A binder for this site on the bacterial competence protein TfoX faces a problem of mixed chemistry. The surface is largely helical and places acidic, basic and hydrophobic side chains close together. Covering the hydrophobic groups can release ordered water, but covering the neighbouring charges is costly unless they find suitable partners.

The target sequence is: MRAGRKEDSYRDFVLDQLRFLGGIGCRSMFGGYGLYLGADFFGILHAGRLYFKTDEKTREKYRIRGMAPFAPSEKQVLKAYYEVPGEIVEDDELLASWAREAATCRGRGKVPSREKG

The starting binder, a nanobody of 123 residues, is: QVQLVESGGGLVQAGGSLRLSCAASGSVFRVLLRGWYRQAPGKERELVAAITSDGYPRYADSVKGRFTISRDNAKNTVYLQMNSLKPEDTAVYYCNFEAVVLVGGRREIVNYWGKGTPVTVSS

Modelled complex:
Amino acid sequence: MRAGRKEDSYRDFVLDQLRFLGGIGCRSMFGGYGLYLGADFFGILHAGRLYFKTDEKTREKYRIRGMAPFAPSEKQVLKAYYEVPGEIVEDDELLASWAREAATCRGRGKVPSREKG
Amino acid sequence: QVQLVESGGGLVQAGGSLRLSCAASGSVFRVLLRGWYRQAPGKERELVAAITSDGYPRYADSVKGRFTISRDNAKNTVYLQMNSLKPEDTAVYYCNFEAVVLVGGRREIVNYWGKGTPVTVSS
């Protein structure tokens, strides 16, 4: 078993959990992968963890569960992205619901935020 | 049908303690989150504390260090130990369970709420 295959395995697991959403894109970024629903960037896979985009209305349900914002380095925290709770990741229907919600959030996205859905 | 029953509220002097309990009176499966909320007269309901099934607690800033949430998964209960009570803690306290249920064959998160237990903290 190679180290890169473990990262790919989690990516593949998450993509399988989201298989019924349709239109999921996955691209390398942030030392991991970025997730798109159509043109809408909604999530990050990094170091075996999944993070979803949040806004002021959706963020509380992550914080109440003790989820932390995405911190790709010691110097940088992307406060718009929060770790998805394991109980949600493991339930494909709940994960799909949270992913669709994340895809509607218009947070601090560098590139995809300019396209109209 | 799931019903939540709170107990342990009442009248207490400032500086005193109370322990709230909340039990589900039915079969509750896949509980994701248990919480306590409170609502004082003329105010919005606010979160006091929440705890995940694996025991990870969260607290409102106003109660940190004074209140402790705990749960018993086997008994479908949640507890709130309230120490060093202040008059501003006076409110009706509601328990909340977030659970996964089947609705039309799909899994959804549903919130169950108790009827509330009054807590009055006198000066």
């Amino acid at each position: 078993m190679r180290a890169g295959r473990k990262e790919d395995s989690y990516r593949d697991f998450v993509l399988d959990q989201l298989r019924f959403l349709g239109g999921i894109g996955c691209r390398s970024m942030f030392g991991g992968y970025g997730l798109y629903l159509g043109a809408d960037f909604f999530g990050i896979l990094h170091a075996g963890r999944l993070y979803f985009k949040t806004d002021e209305k959706t963020r509380e349900k992550y914080r109440i569960r003790g989820m932390a914002p995405f911190a790709p380095s010691e110097k940088q925290v992307l406060k718009a992205y929060y770790e998805v709770p394991g109980e949600i990741v493991e339930d494909d229907e709940l994960l799909a619901s949270w992913a669709r919600e994340a895809a509607t959030c218009r947070g601090r996205g560098k590139v995809p935020s300019r396209e109209k859905g | 049908q799931v019903q939540l029953v709170e107990s342990g509220g009442g009248l207490v002097q400032a500086g005193g303690s109370l322990r709230l309990s909340c039990a589900a009176s039915g079969s509750v499966f896949r509980v994701l989150l248990r919480g306590w909320y409170r609502q004082a007269p003329g105010k919005e309901r606010e979160l006091v504390a929440a705890i995940t099934s694996d025991g990870y607690p969260r607290y409102a800033d106003s109660v940190k260090g004074r209140f402790t949430i705990s749960r018993d998964n086997a008994k479908n209960t949640v507890y709130l130990q309230m120490n060093s009570l202040k008059p501003e803690d006076t409110a009706v306290y509601y328990c909340n369970f977030e659970a996964v249920v089947l609705v039309g064959g799909r899994r959804e998160i549903v919130n169950y709420w108790g009827k509330g237990t009054p807590v009055t903290v006198s000066s």

All structures and binding outcomes described here come from computation, not experiment. Residues are numbered sequentially along each chain, without an antibody numbering scheme. Every mutation is in the binder, and each step is compared with the parent sequence, the best design up to that point.

## Step 1: Positions 29, 33 and 58

Together, F29L, L33V and R58K are predicted to diminish binding greatly. In the parent sequence, Leu33 in CDR1 rests against the target's Ile64 and Arg65, Arg58 in CDR2 lies on its Ile64 and Gly66, and Phe29 has no stable contact. The variant cannot be placed reliably on the target. Two contacts around Ile64 may be disturbed, but no single mutation can be blamed.

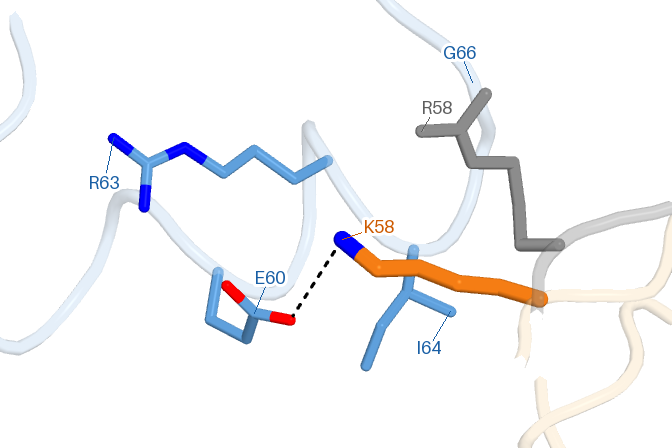
R58K near Glu60, Arg63, Ile64 and Gly66, with the old side chain in gray, the new one in orange and target residues in blue. Throughout, dashed lines are the polar contacts of just the one model drawn; some don't hold up in repeat predictions, and the text doesn't count them.

## Step 2: Alanine at 105

G105A, in CDR3, is predicted to be deleterious. Gly105 makes no lasting contact with the target, yet the variant's binding mode is uncertain. Glycine permits backbone angles that other residues disfavour, so the loop may need that freedom.

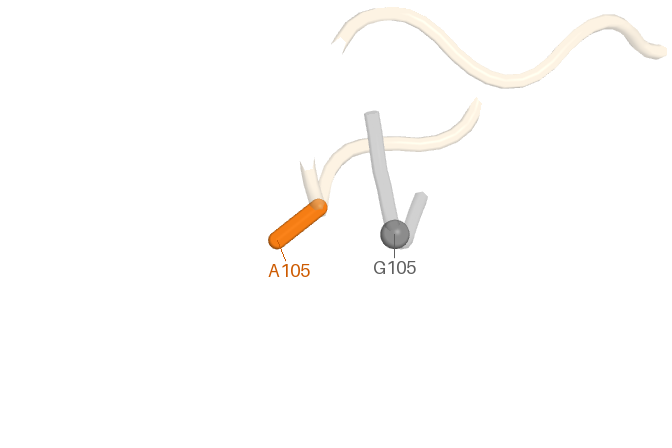
G105A, with no target residue close enough to be drawn.

## Step 3: Valine at 33

With L33V alone, the nanobody is predicted to bind more weakly, and no dependable pose emerges. Valine is shorter than leucine and may fall short of the target's Ile64 and Arg65. The loss is smaller than in step 1, suggesting that F29L, R58K or both add to the penalty there.

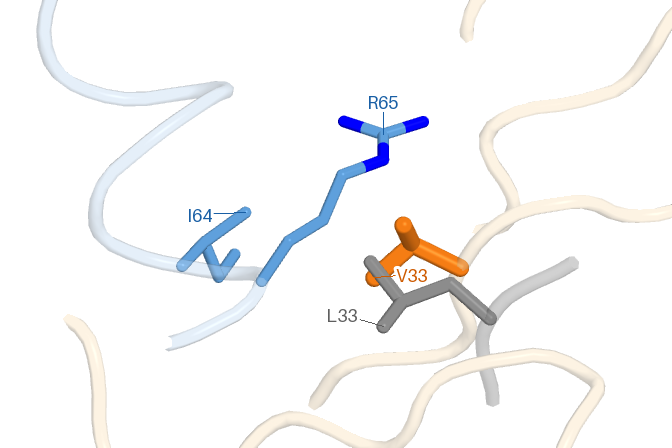
L33V beside the target's Ile64 and Arg65.

## Step 4: Tyrosine at 105

G105Y is predicted to diminish binding. As with alanine, there is no contact to lose and the variant's placement is unresolved. That a small and a large side chain both carry a cost points to a need for glycine's backbone freedom, though this remains an inference.

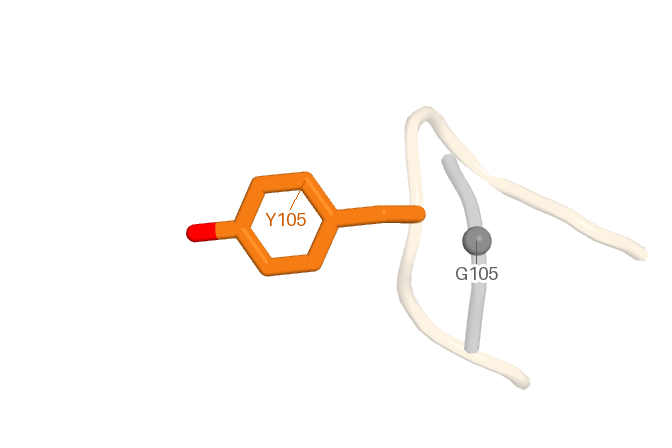
G105Y, with no target residue near enough to show.

## Step 5: Glutamine at 33

The L33Q variant is predicted to bind much more weakly, and its orientation is ill defined. Glutamine has the length that valine lacks, but it brings a polar amide to the target's hydrophobic Ile64. The position appears to need both the reach and the nonpolar character of leucine.

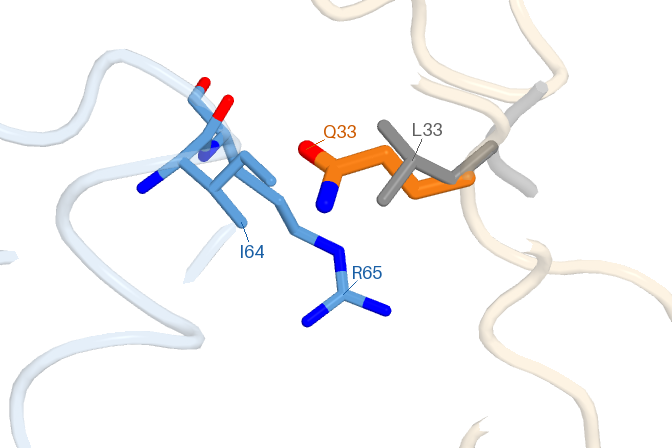
L33Q next to the target's Ile64 and Arg65.

## Step 6: Lysine at 30

R30K, in CDR1, is predicted to be deleterious. Arg30 forms a salt bridge with the target's Asp91, whereas Lys30 holds no persistent contact. The charge is unchanged, so the bridge probably depends on arginine's longer reach and its flat guanidinium group, which can donate several hydrogen bonds.

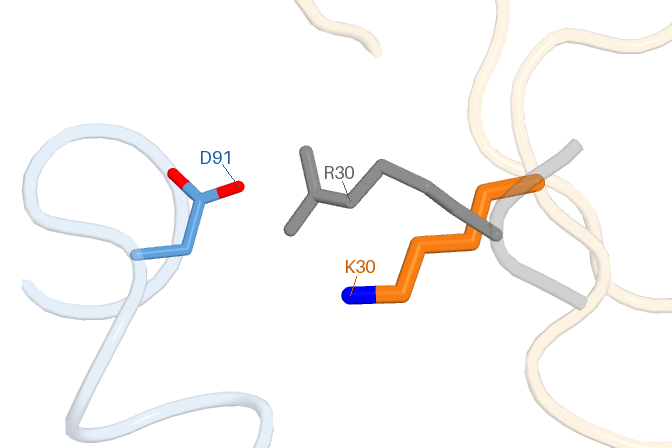
R30K and the target's Asp91.

## Step 7: Alanine at 107

R107A is predicted to diminish binding sharply. Arg107 in CDR3 lies along the target's Asp91 and Glu93, forms salt bridges with Asp91 and Asp92, and makes a backbone hydrogen bond to Glu93. The variant has no trustworthy pose, plausibly because a methyl group can neither cover this acidic stretch nor offer it polar partners.

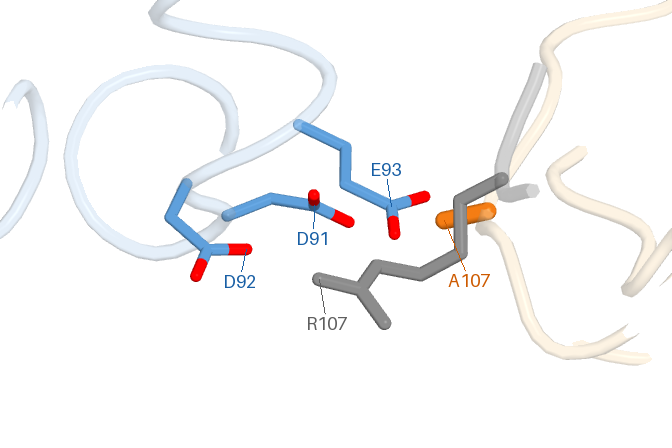
R107A laid onto the parent's pose, with the target's Asp91, Asp92 and Glu93.

## Step 8: Positions 52, 100 and 106

The combination of T52L, V100R and R106T is predicted to be strongly deleterious. Thr52 in CDR2 only grazes the target's Arg65, while Val100 and Arg106 in CDR3 brush its Leu94 and Glu93, respectively. The variant's position is uncertain. Crowding, a charge beside Leu94 or lost attraction to Glu93 could each contribute, and their effects cannot be separated.

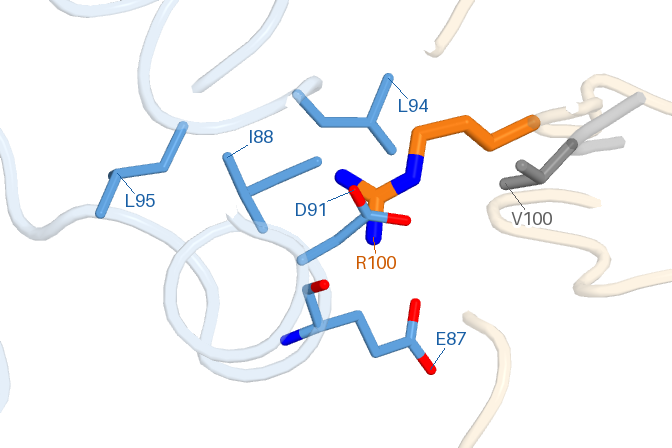
V100R superimposed on the parent's pose, near the target's Glu87, Ile88, Asp91, Leu94 and Leu95.

## Step 9: Lysine at 108

E108K, in CDR3, is predicted to boost binding, and it enters the parent sequence. Neither glutamate nor lysine touches the target consistently, so direct contacts do not explain the gain. Reversing the charge may help this loop approach the target's acidic Asp91, Asp92 and Glu93. In the new parent, the neighbouring Arg107 forms salt bridges with all three.

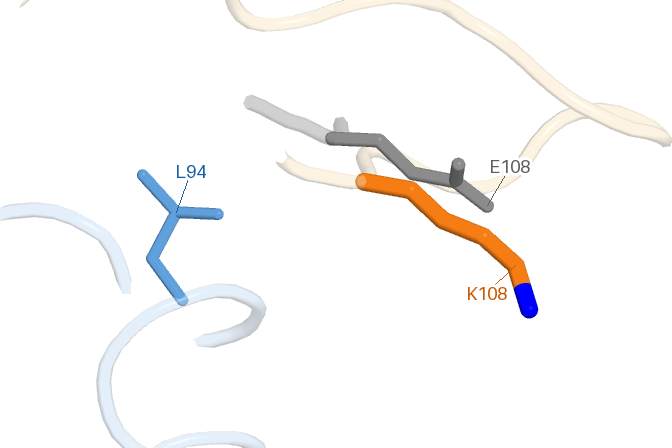
E108K near the target's Leu94.

## Step 10: Histidine at 107

R107H is predicted to be neutral, so arginine stays. Histidine gives up the three salt bridges but keeps the packing against the target's Asp91 and Glu93 and the backbone hydrogen bond to Glu93. It also hydrogen-bonds to Asp91 and reaches Leu94. Set beside alanine, this suggests that bulk and hydrogen bonding can stand in for a full positive charge.

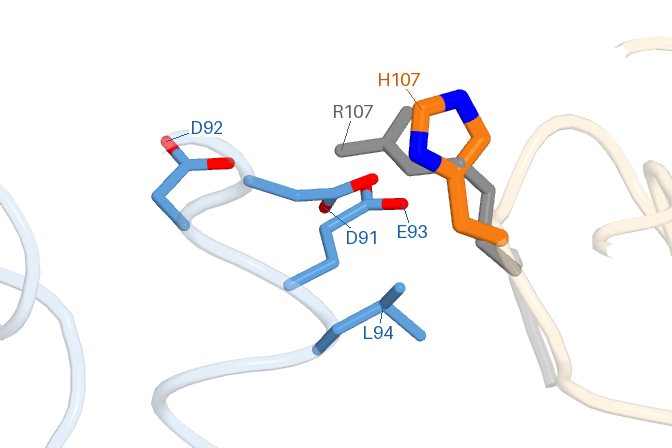
R107H among the target's Asp91, Asp92, Glu93 and Leu94.

## Step 11: Tyrosine at 58

Carrying R58Y, the nanobody is predicted to bind more tightly, and the mutation is kept. Arg58 by now contacts only the target's Gly66, whereas Tyr58 settles against Ile64. Elsewhere, the binder's Tyr56 regains its packing on Arg65 and Gly66, and Ala50 loses contact with Ile64. An aromatic ring probably covers isoleucine better than a flexible, charged chain does, and it removes a positive charge near the target's arginines.

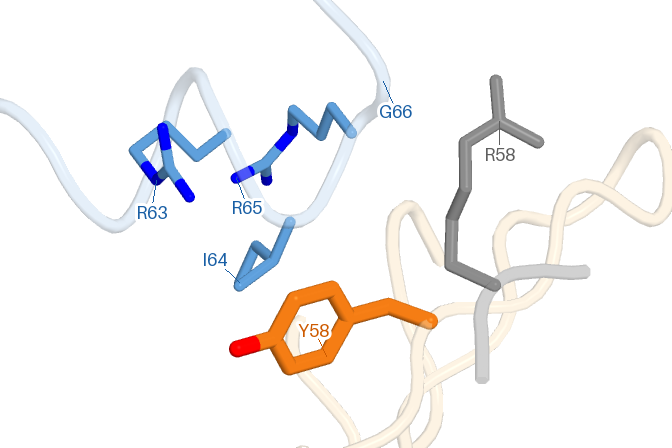
R58Y with the target's Arg63, Ile64, Arg65 and Gly66.

## Step 12: Positions 54, 57 and 101

D54N and P57T in CDR2, made with V101A in CDR3, are predicted to be beneficial, and all three are carried forward. None of these positions has a stable target contact before or after, but the binder's Ile109 now packs against the target's Trp98. Altered loop shape or the loss of a negative charge could be responsible, and the credit belongs to the set as a whole.

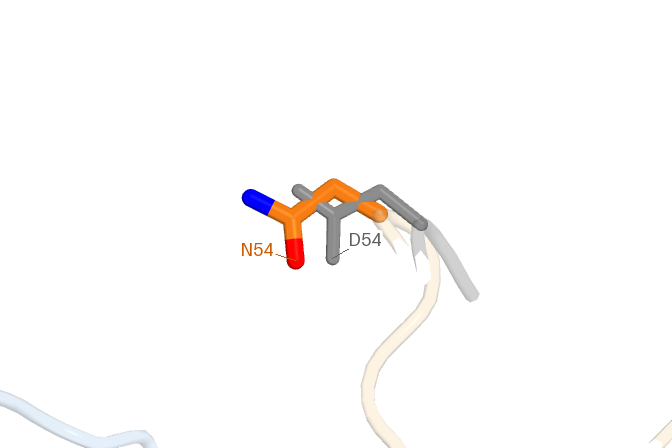
D54N, with no target residue within drawing range.

## Step 13: Phenylalanine at 56

Y56F, in CDR2, is predicted to leave binding essentially unchanged, and the parent sequence retains tyrosine. Both rings lie against the target's Arg65 and Gly66, so the hydroxyl group appears to contribute little.

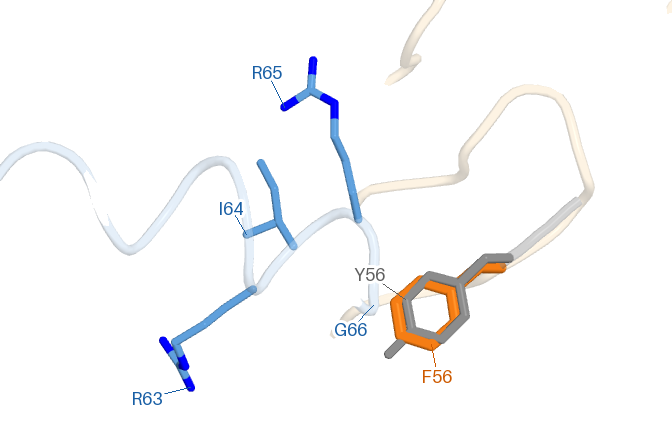
Y56F alongside the target's Arg63, Ile64, Arg65 and Gly66.

## Step 14: Leucine at 98

E98L is predicted to diminish binding severely. Glu98 in CDR3 forms a salt bridge with the target's Arg65, and the variant cannot be positioned with confidence. Leucine is similar in size but nonpolar, so it would probably leave that arginine partly covered without its counter-charge.

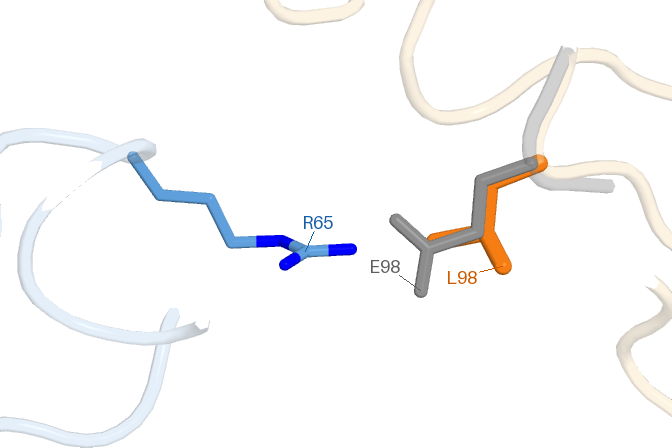
E98L overlaid on the parent's pose, beside the target's Arg65.

## Step 15: Arginine at 56

The Y56R variant is predicted to bind more weakly. Arg56 keeps the contact with the target's Gly66 but loses the one with Arg65, as like charges might lead one to expect. Since phenylalanine is tolerated, an uncharged aromatic face seems to be what suits this spot.

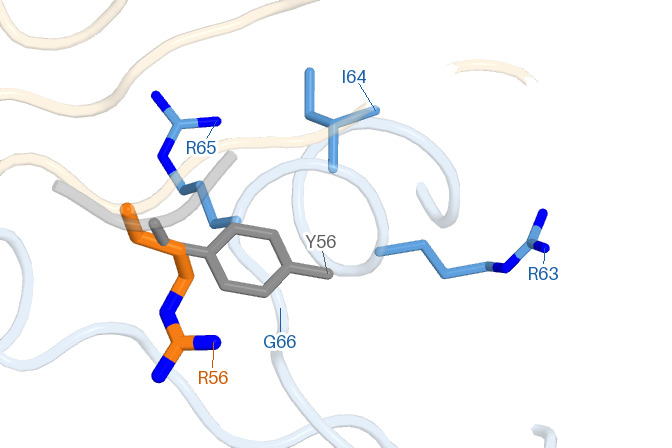
Y56R near the target's Arg63, Ile64, Arg65 and Gly66.

## Step 16: Lysine at 98

E98K is predicted to be highly deleterious, and no reliable complex emerges. Lysine would replace the salt bridge to the target's Arg65 with repulsion. Because uncharged leucine also carries a large penalty, losing the carboxylate is the likely common cause.

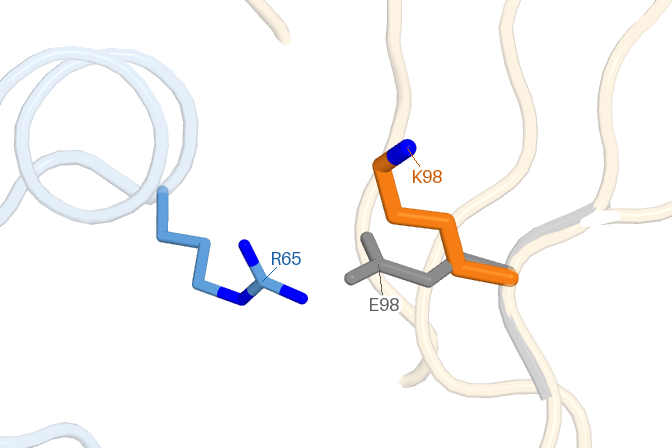
E98K placed on the parent's pose, with the target's Arg65.

## Step 17: Positions 32, 100 and 107

With L32N, V100I and R107D, the nanobody is predicted to bind far more weakly. In the parent sequence, Leu32 in CDR1 packs against the target's Glu87, Val100 skims Leu94, and Arg107 bridges Asp91, Asp92 and Glu93. The variant's binding mode is undetermined. An aspartate facing three carboxylates is a plausible cause, although none of these mutations is tested alone.

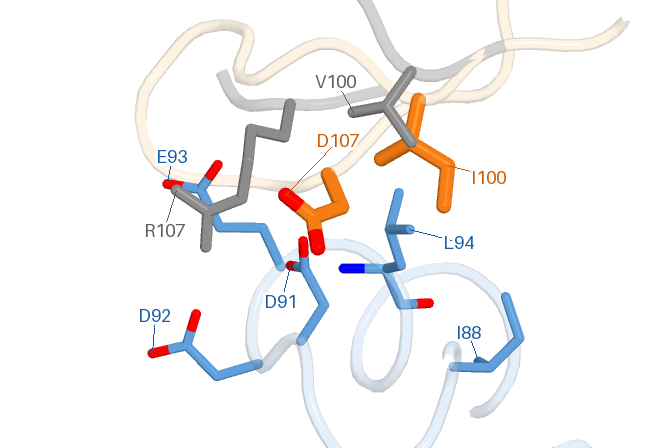
R107D and V100I laid onto the parent's pose, near the target's Ile88, Asp91, Asp92, Glu93 and Leu94.

## The resulting design

The best design is the one from step 12, which carries D54N, P57T, R58Y, V101A and E108K. It is predicted to bind far more tightly than the starting nanobody, and its interface is modelled with confidence.

Its sequence is: QVQLVESGGGLVQAGGSLRLSCAASGSVFRVLLRGWYRQAPGKERELVAAITSNGYTYYADSVKGRFTISRDNAKNTVYLQMNSLKPEDTAVYYCNFEAVALVGGRRKIVNYWGKGTPVTVSS

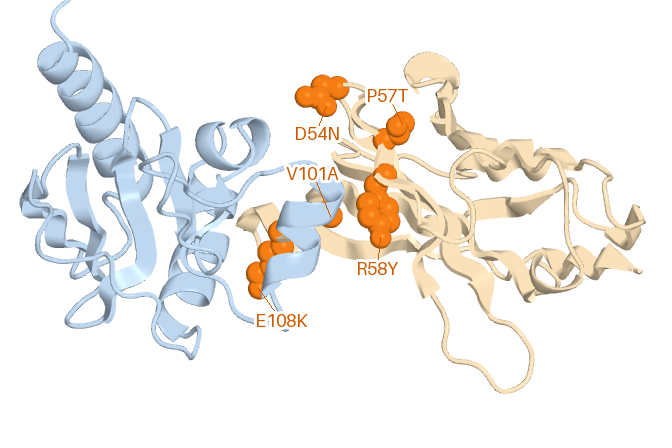
The final complex, with the target in pale blue, the binder in pale orange and the side chains that differ from the start as orange spheres.

## What the target wants from a binder

Around the target's Ile64, the predictions favor nonpolar and aromatic cover, supplied by the binder's Leu33, Tyr58 and framework Leu47. The target's Arg65 calls for a carboxylate at binder position 98 and an aromatic ring, tyrosine or phenylalanine, at 56.

For the acidic stretch from Asp91 to Glu93, they favor arginine at binder position 30 and a sizeable hydrogen-bond donor, arginine or histidine, at 107, with lysine preferred to glutamate at 108. The binder's Ile109 covers the target's Leu94 and Trp98, while its Leu32 packs against Glu87 and its Ser53 hydrogen-bonds to that residue, though these contacts are not tested individually.

The predictions argue against a shorter or polar side chain at binder position 33, lysine at 30, positive charge at 56, loss of the acid at 98, and alanine or probably an acid at 107. They also favor keeping Gly105, one of several signs that loop residues can matter without touching the target.